The starting design is an 83-residue minibinder, and its target is a type II toxin-antitoxin system RelE/ParE family toxin from Limosilactobacillus ingluviei. Structures here are computed, and every effect on binding is likewise a prediction, not a measurement.

Target sequence: MEVNYYHDQHGKSEIGEFIDRLAHSSQKQDVAVLKKLAYQIELLKGLGTNLGMPQAKFLKGYRHKLWELRPLPERVFYTTWDGKAFLLVSHYTKKQNKTDPRQIERALNLIDDWERRHRNG

Starting binder: DRLREAYRRLIKELGEEGPDLADLMESLFDRASGMPPEEASAFARQVSRFFTRLASRFFPNNEKAREAIEDFASELESPMRRQ

The two are predicted to dock like this:
């Protein structure tokens, strides 16, 4: 399956900028995060919704199907789009044991925006 | 014994990345242990194709690293090495 990045109406992508920052960092922890994320994106392409813990987690109970990739300590939220692709929408650094509800709502709002702009495309 | 030798080669050729990649490989093949044989075989082939692509993409100029990745994945795929 394909993996695409959310971008706003101006073409700006939080995920694209995140990857770019990691790629230009010389810090070992950033290099490790980039490699973990790259591996997990390839797994997502190859395994689809069969990808599970510890690399990915389904977050049930929301208005969109929502998963998180786990290139620890980072989280990358993603959903399915158009039945044939995945959409990576946002990321955050998890500082606590539980997923921050504000970050989930932010991801859901980005998915709302994406669907509005691509619904009748 | 063959798995231990493959692990040592993986660490030798990949260094600090070796243990993390070994853990990833192990977690994927361990998933097959809970599947019916035909499903496990198809999943294992899919995982093996993934690691071949991974090696080519991230270690394109390092034939020894690619061989170490492929060898370790092969040893994990064998039922005789899974307990």
């Amino acid at each position: 399956m394909e993996v695409n990045y959310y971008h706003d109406q101006h073409g700006k992508s939080e995920i694209g900028e995140f990857i770019d920052r990691l790629a230009h960092s010389s810090q070992k922890q950033d290099v490790a995060v980039l490699k973990k994320l790259a591996y997990q994106i390839e797994l997502l392409k190859g395994l689809g919704t069969n990808l599970g813990m510890p690399q990915a987690k389904f977050l049930k109970g929301y208005r969109h199907k929502l998963w998180e990739l786990r290139p620890l300590p980072e989280r990358v939220f993603y959903t399915t789009w158009d039945g044939k692709a995945f959409l990576l929408v946002s990321h955050y650094t998890k500082k606590q044991n539980k997923t921050d509800p504000r970050q989930i709502e932010r991801a859901l709002n980005l998915i709302d925006d994406w669907e509005r702009r691509h619904r009748n495309g | 014994d063959r798995l231990r030798e493959a692990y040592r080669r993986l660490i030798k050729e990949l260094g600090e990345e070796g243990p993390d990649l070994a853990d990833l490989m192990e977690s994927l093949f361990d998933r097959a242990s809970g599947m019916p044989p035909e499903e496990a075989s198809a999943f294992a082939r899919q995982v093996s194709r993934f690691f071949t692509r991974l090696a080519s993409r991230f270690f394109p100029n390092n034939e020894k690293a690619r061989e170490a990745i492929e060898d370790f994945a092969s040893e994990l795929e064998s039922p005789m090495r899974r307990q």

The binder lays its second and third helices against a helical stretch of the target and the loop that follows it. From helix 2, Leu21 rests on target Tyr39, Leu24 on target Leu43 and Gln55, and Leu28 on target Leu47. From helix 3, Phe50 meets target Leu43, Leu54 meets target Tyr39, and Phe58 covers target Ala38 and Tyr39. Binder Arg57 lies against target Glu42 and forms a salt bridge with it. Each variant is compared with the parent sequence, meaning the best design up to that point.

## F43L

Change: F43L. Predicted effect on the binder's hold on the target: looser. Binder Phe43, in helix 3, has no steady contact with the target, yet with leucine there the complex cannot be placed with confidence. The contacts do not explain this, though the ring may support the binder's own fold.

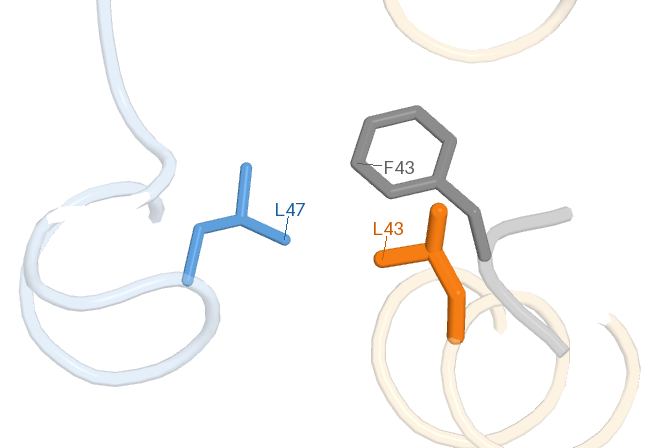
F43L near target Leu47, with the old side chain in gray, the new one in orange and target residues in blue. Each close-up shows one of several predicted models, with close polar atoms joined by dashes; the description keeps to bonds found in a majority of the models.

## R31G

Consider R31G, which is predicted to worsen binding. Binder Arg31, in helix 2, only grazes target Asn50, and the glycine variant has no reliable binding geometry. Glycine removes the side chain and tends to destabilize helices, so the cost may be partly structural.

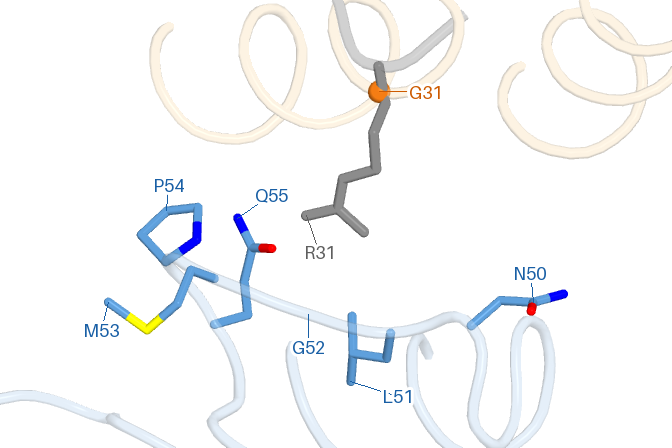
R31G laid onto the earlier design's pose, beside the target stretch from Asn50 to Gln55.

## R57H

For the R57H variant, predicted affinity relative to the parent sequence falls. Binder Arg57 offers target Glu42 both a long side chain to lie against and a positive charge. Histidine is shorter and mostly neutral, so it probably cannot keep the salt bridge, although the variant's pose is too uncertain to show this.

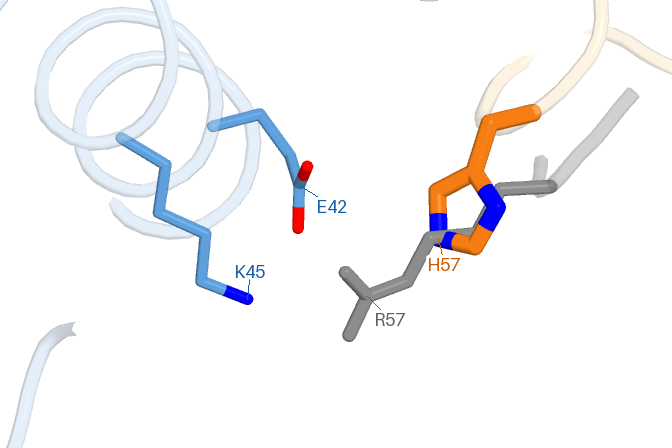
R57H with target Glu42 and Lys45.

## E17P

Change: E17P. Modelled effect on the binder's hold: looser. Binder Glu17, in helix 2, just brushes target Tyr39, and with proline the binder finds no dependable placement. Proline gives up the negative charge and constrains the backbone, and either could matter.

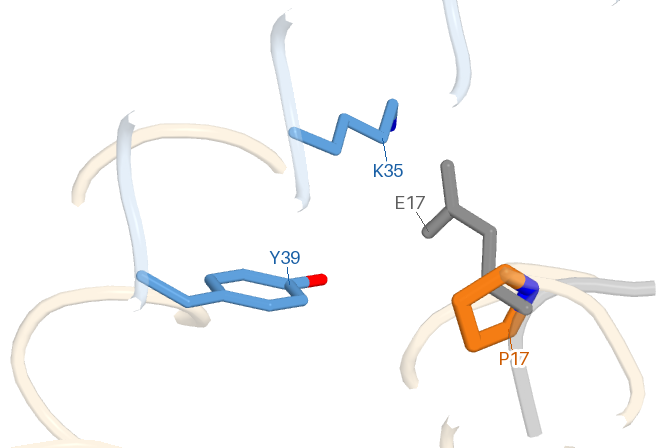
E17P laid onto the earlier design's pose, near target Lys35 and Tyr39.

## F43S

Consider F43S, which is expected to weaken binding. Small, polar serine leaves the pose unresolved, as leucine did. Since binder Phe43 has no lasting target contact to lose, the two results suggest an indirect role for its ring.

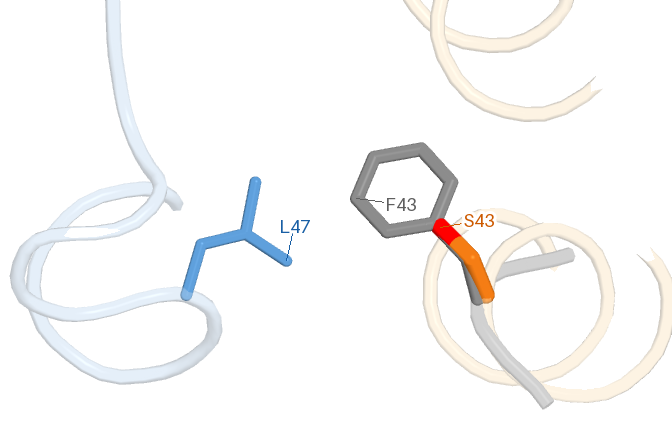
F43S laid onto the earlier design's pose, near target Leu47.

## R57F

For the R57F variant, computed affinity falls below that of the parent sequence. Phenylalanine offers packing surface but no charge to pair with target Glu42, and no trustworthy pose emerges. Two different rings now fall short at binder position 57, pointing to the value of arginine's charge and reach.

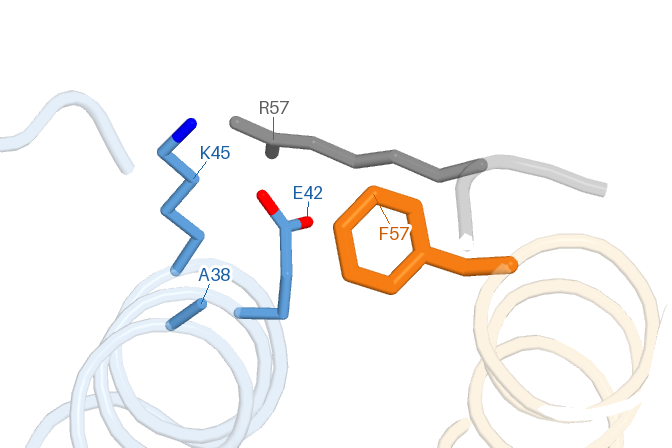
R57F with target Ala38, Glu42 and Lys45.

## L21F

Change: L21F. Predicted effect on the binder's grip: looser. Binder Leu21 sits against target Tyr39 from helix 2. Phenylalanine is also hydrophobic, but the variant's placement is uncertain, perhaps because a larger, stiffer side chain crowds this spot.

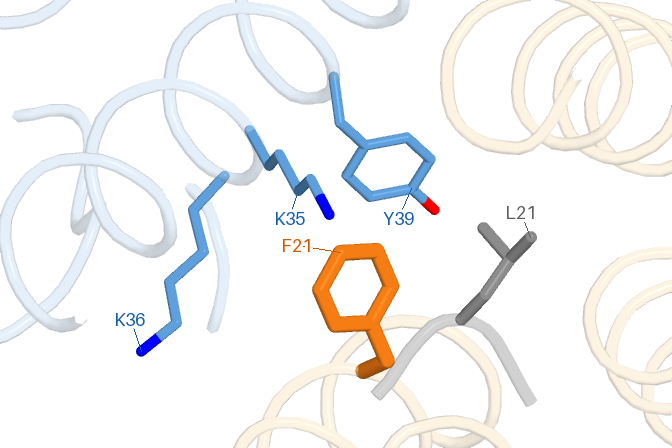
L21F with target Lys35, Lys36 and Tyr39.

## F50T

Consider F50T, which is predicted to improve binding greatly. Binder Phe50 packs against target Leu43. Threonine keeps that contact, adds target Gly46 and Leu47, and hydrogen-bonds to the Gly46 backbone. Glycine leaves its backbone exposed, and a short side chain with a hydroxyl can plausibly settle there while letting the helices draw closer.

Other contacts appear too: binder Glu17 packs on target Tyr39, binder Gln46 hydrogen-bonds to target Asn50, and binder Phe51 reaches target Leu43. The F50T variant becomes the parent sequence.

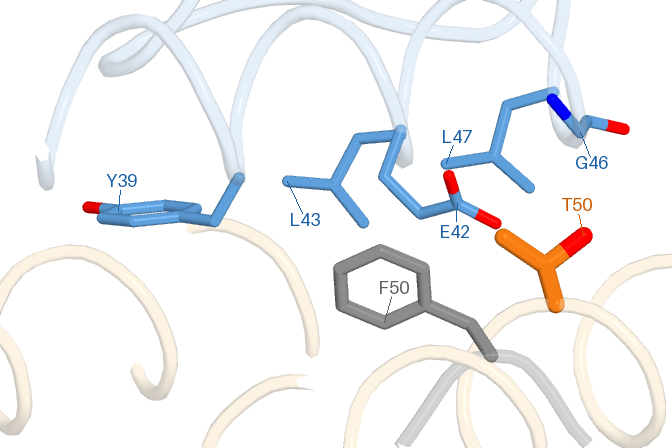
F50T with target Tyr39, Glu42, Leu43, Gly46 and Leu47.

## L54F

For the L54F variant, predicted affinity relative to the parent sequence rises. Binder Leu54, a turn along helix 3 from Thr50, now touches target Tyr39, Glu42 and Leu43, and phenylalanine touches the same residues. Its broader ring likely fills the space among them better, even though binder Leu24 loses contact with target Leu43. L54F is carried forward with F50T.

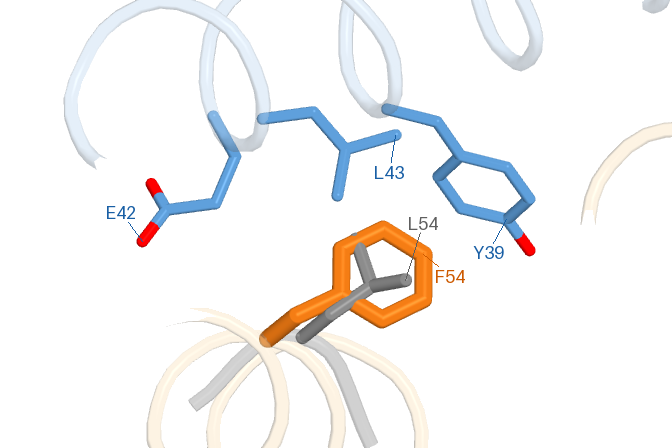
L54F with target Tyr39, Glu42 and Leu43.

## F59I

Change: F59I. Computed effect on the binder's hold: much looser. Binder Phe59, in the loop after helix 3, only skims target Tyr39, and isoleucine makes no steady target contact. Binder Phe54 also comes away from target Leu43. So large a penalty for so faint a contact suggests that Phe59 helps position its neighbours.

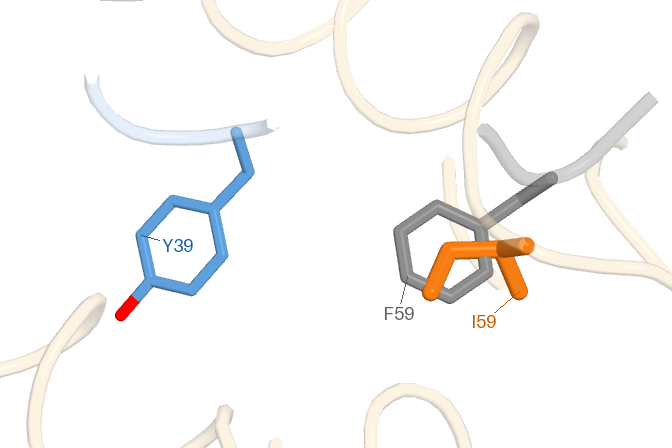
F59I near target Tyr39.

## D20L

Consider D20L, which is predicted to strengthen binding. Binder Asp20, in helix 2, packs on target Pro54 and hydrogen-bonds through its backbone to target Gln55. Leucine keeps both interactions, and its hydrocarbon side chain is probably a better partner for the proline ring than a carboxylate is.

Nearby, binder Glu17 trades packing on target Lys36 for a salt bridge with it. Binder Leu28 gains contact with target Asn50, while binder Arg31 loses its packing on that residue and its hydrogen bond to the Asn50 backbone. D20L joins F50T and L54F in the parent sequence.

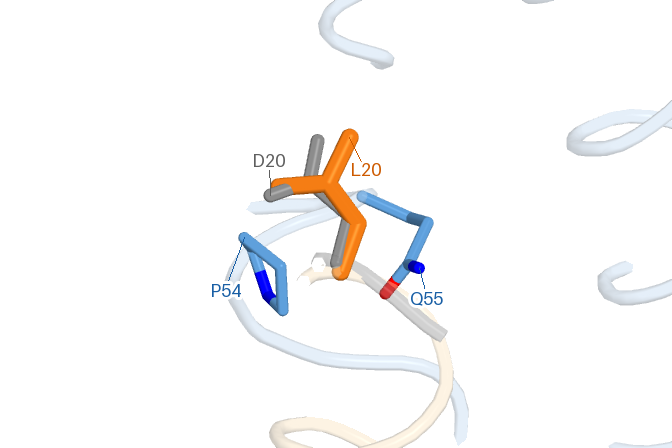
D20L with target Pro54 and Gln55.

## E17N

For the E17N variant, predicted affinity falls sharply. In the parent sequence, binder Glu17 pairs with target Lys36 and lies against target Tyr39. Shorter, neutral asparagine loses the salt bridge and only grazes target Lys35 and Tyr39, while binder Leu28 slips off target Asn50. Together with the proline result, this suggests that the position needs glutamate's charge and length.

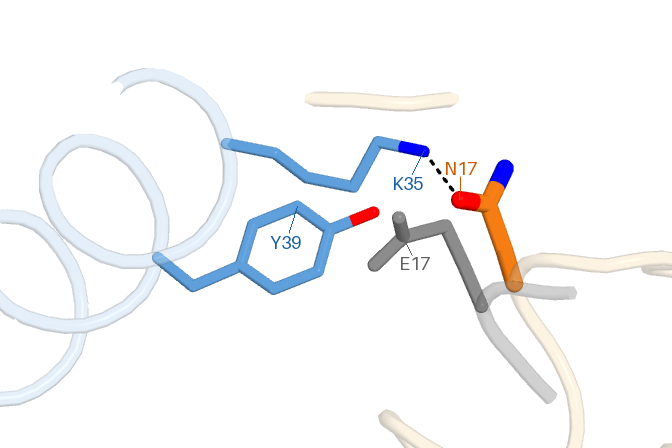
E17N near target Lys35 and Tyr39, with the old binder laid onto the new pose.

## Q46N

Change: Q46N. Expected effect on the binder's hold: looser. Binder Gln46, in helix 3, now hydrogen-bonds to the backbone of target Gly46. Asparagine has the same amide on a chain one carbon shorter and makes only glancing contact with target Gly46 and Leu47. It appears too short to form the bond.

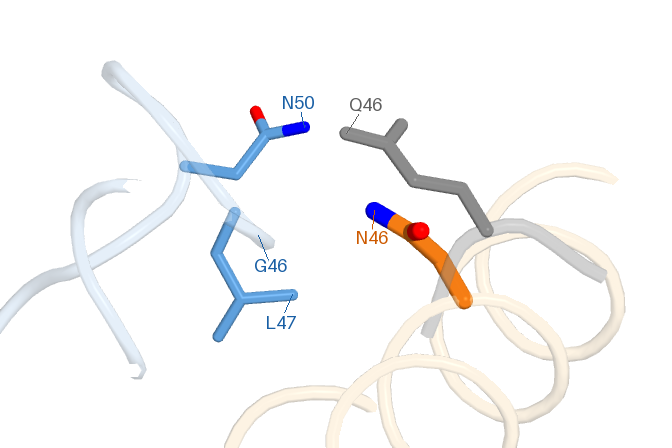
Q46N with target Gly46, Leu47 and Asn50.

## F43W

Consider F43W, which is predicted to worsen binding substantially. In the current parent sequence, binder Phe43 rests on target Asn50, and tryptophan keeps that contact and adds target Leu47. Elsewhere, however, binder Leu20 leaves target Pro54. Binder Glu17 moves its salt bridge from target Lys36 to Lys35, packs on that lysine, and swaps packing on target Tyr39 for a hydrogen bond.

The larger ring seems to shift the binder on the target. With leucine and serine also unfavorable, phenylalanine may simply be the closest fit here.

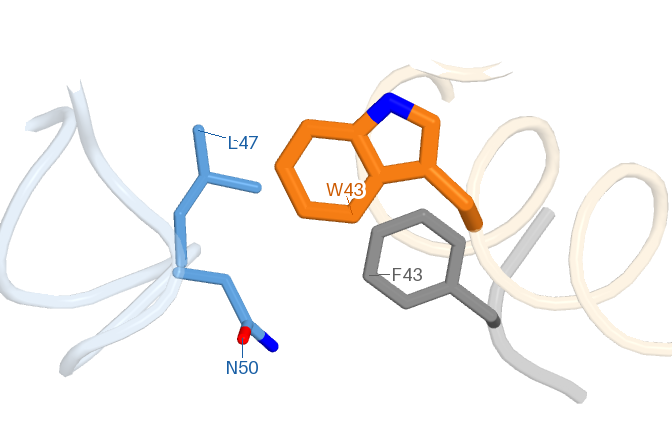
F43W with target Leu47 and Asn50.

## T50Y

For the T50Y variant, modelled affinity drops far below that of the parent sequence. Binder Thr50 nestles against target Leu43, Gly46 and Leu47 and bonds to the Gly46 backbone, whereas tyrosine yields no credible pose. Tyrosine has a hydroxyl too, but at the far end of a ring. Like the original phenylalanine, it is probably too bulky for this close approach.

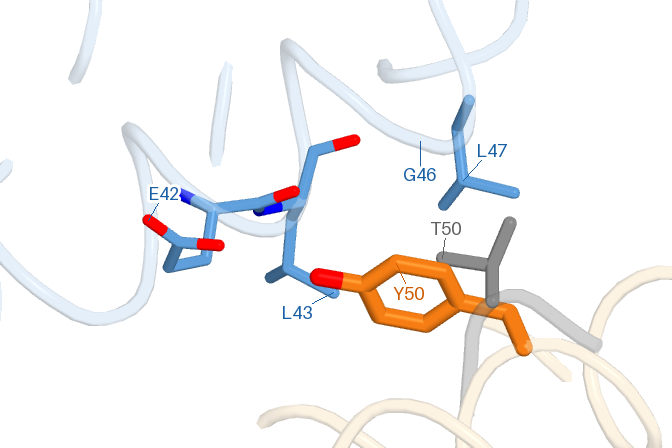
T50Y with target Glu42, Leu43, Gly46 and Leu47.

## L20E

Change: L20E. Predicted effect on the binder's hold: looser. Glutamate retains binder Leu20's contact with target Pro54 and its backbone hydrogen bond to target Gln55. Binder Glu17, though, reverts from a salt bridge to packing on target Lys36, and binder Leu28 loses target Asn50. New hydrogen bonds from binder Arg31 and Gln46, to the backbones of target Asn50 and Leu47 respectively, do not appear to compensate. Both acidic residues trail leucine at position 20, consistent with a preference for a nonpolar side chain.

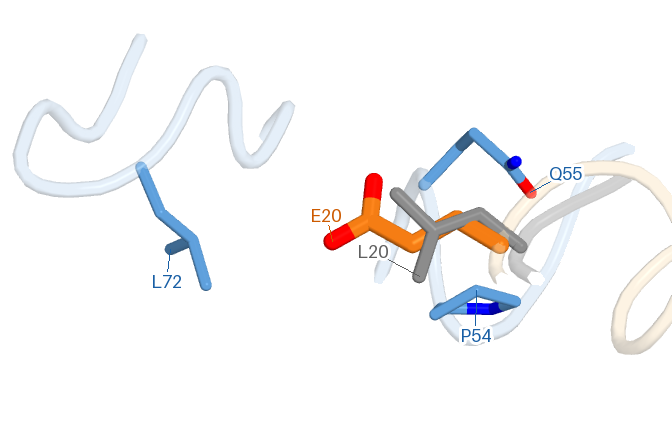
L20E with target Pro54, Gln55 and Leu72.

## The resulting design

The best design carries D20L, F50T and L54F. It is predicted to bind far better than the starting design, and its interface is modelled with confidence.

Final binder: DRLREAYRRLIKELGEEGPLLADLMESLFDRASGMPPEEASAFARQVSRTFTRFASRFFPNNEKAREAIEDFASELESPMRRQ

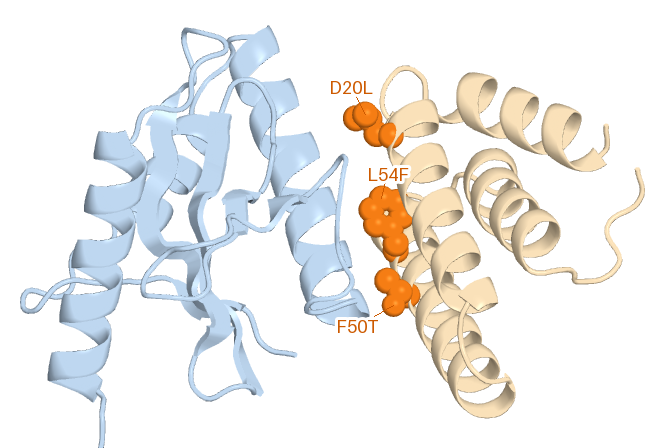
The whole final complex, with the target in pale blue, the binder in pale orange and the side chains that differ from the start as orange spheres.

## What this target wants

The predictions favor a hydrophobic centre with side chains sized to each spot. At binder position 50 they favor compact threonine, which packs on target Leu43 and Leu47 and hydrogen-bonds to the Gly46 backbone. At binder position 54 they favor phenylalanine, spanning target Tyr39, Glu42 and Leu43, and at position 20 leucine, against target Pro54. Binder Leu24, Leu28, Phe51 and Phe58 add further packing, though none was varied.

Around this centre, the predictions favor long polar side chains: binder Glu17 for target Lys36, binder Arg57 for target Glu42 despite the like charge of nearby target Lys45, and binder Gln46 for the target's Gly46 backbone. They also favor keeping binder Arg31, which hydrogen-bonds to target Asn50, along with Phe43 and Phe59, whose few contacts seem to understate their importance.

The computed outcomes argue against aromatic rings at binder positions 21 and 50, acidic residues at 20, and either enlarging or shrinking the ring at 43. They also argue against shortening the side chain at 46, glycine at 31, and giving up the charge at 17 or 57.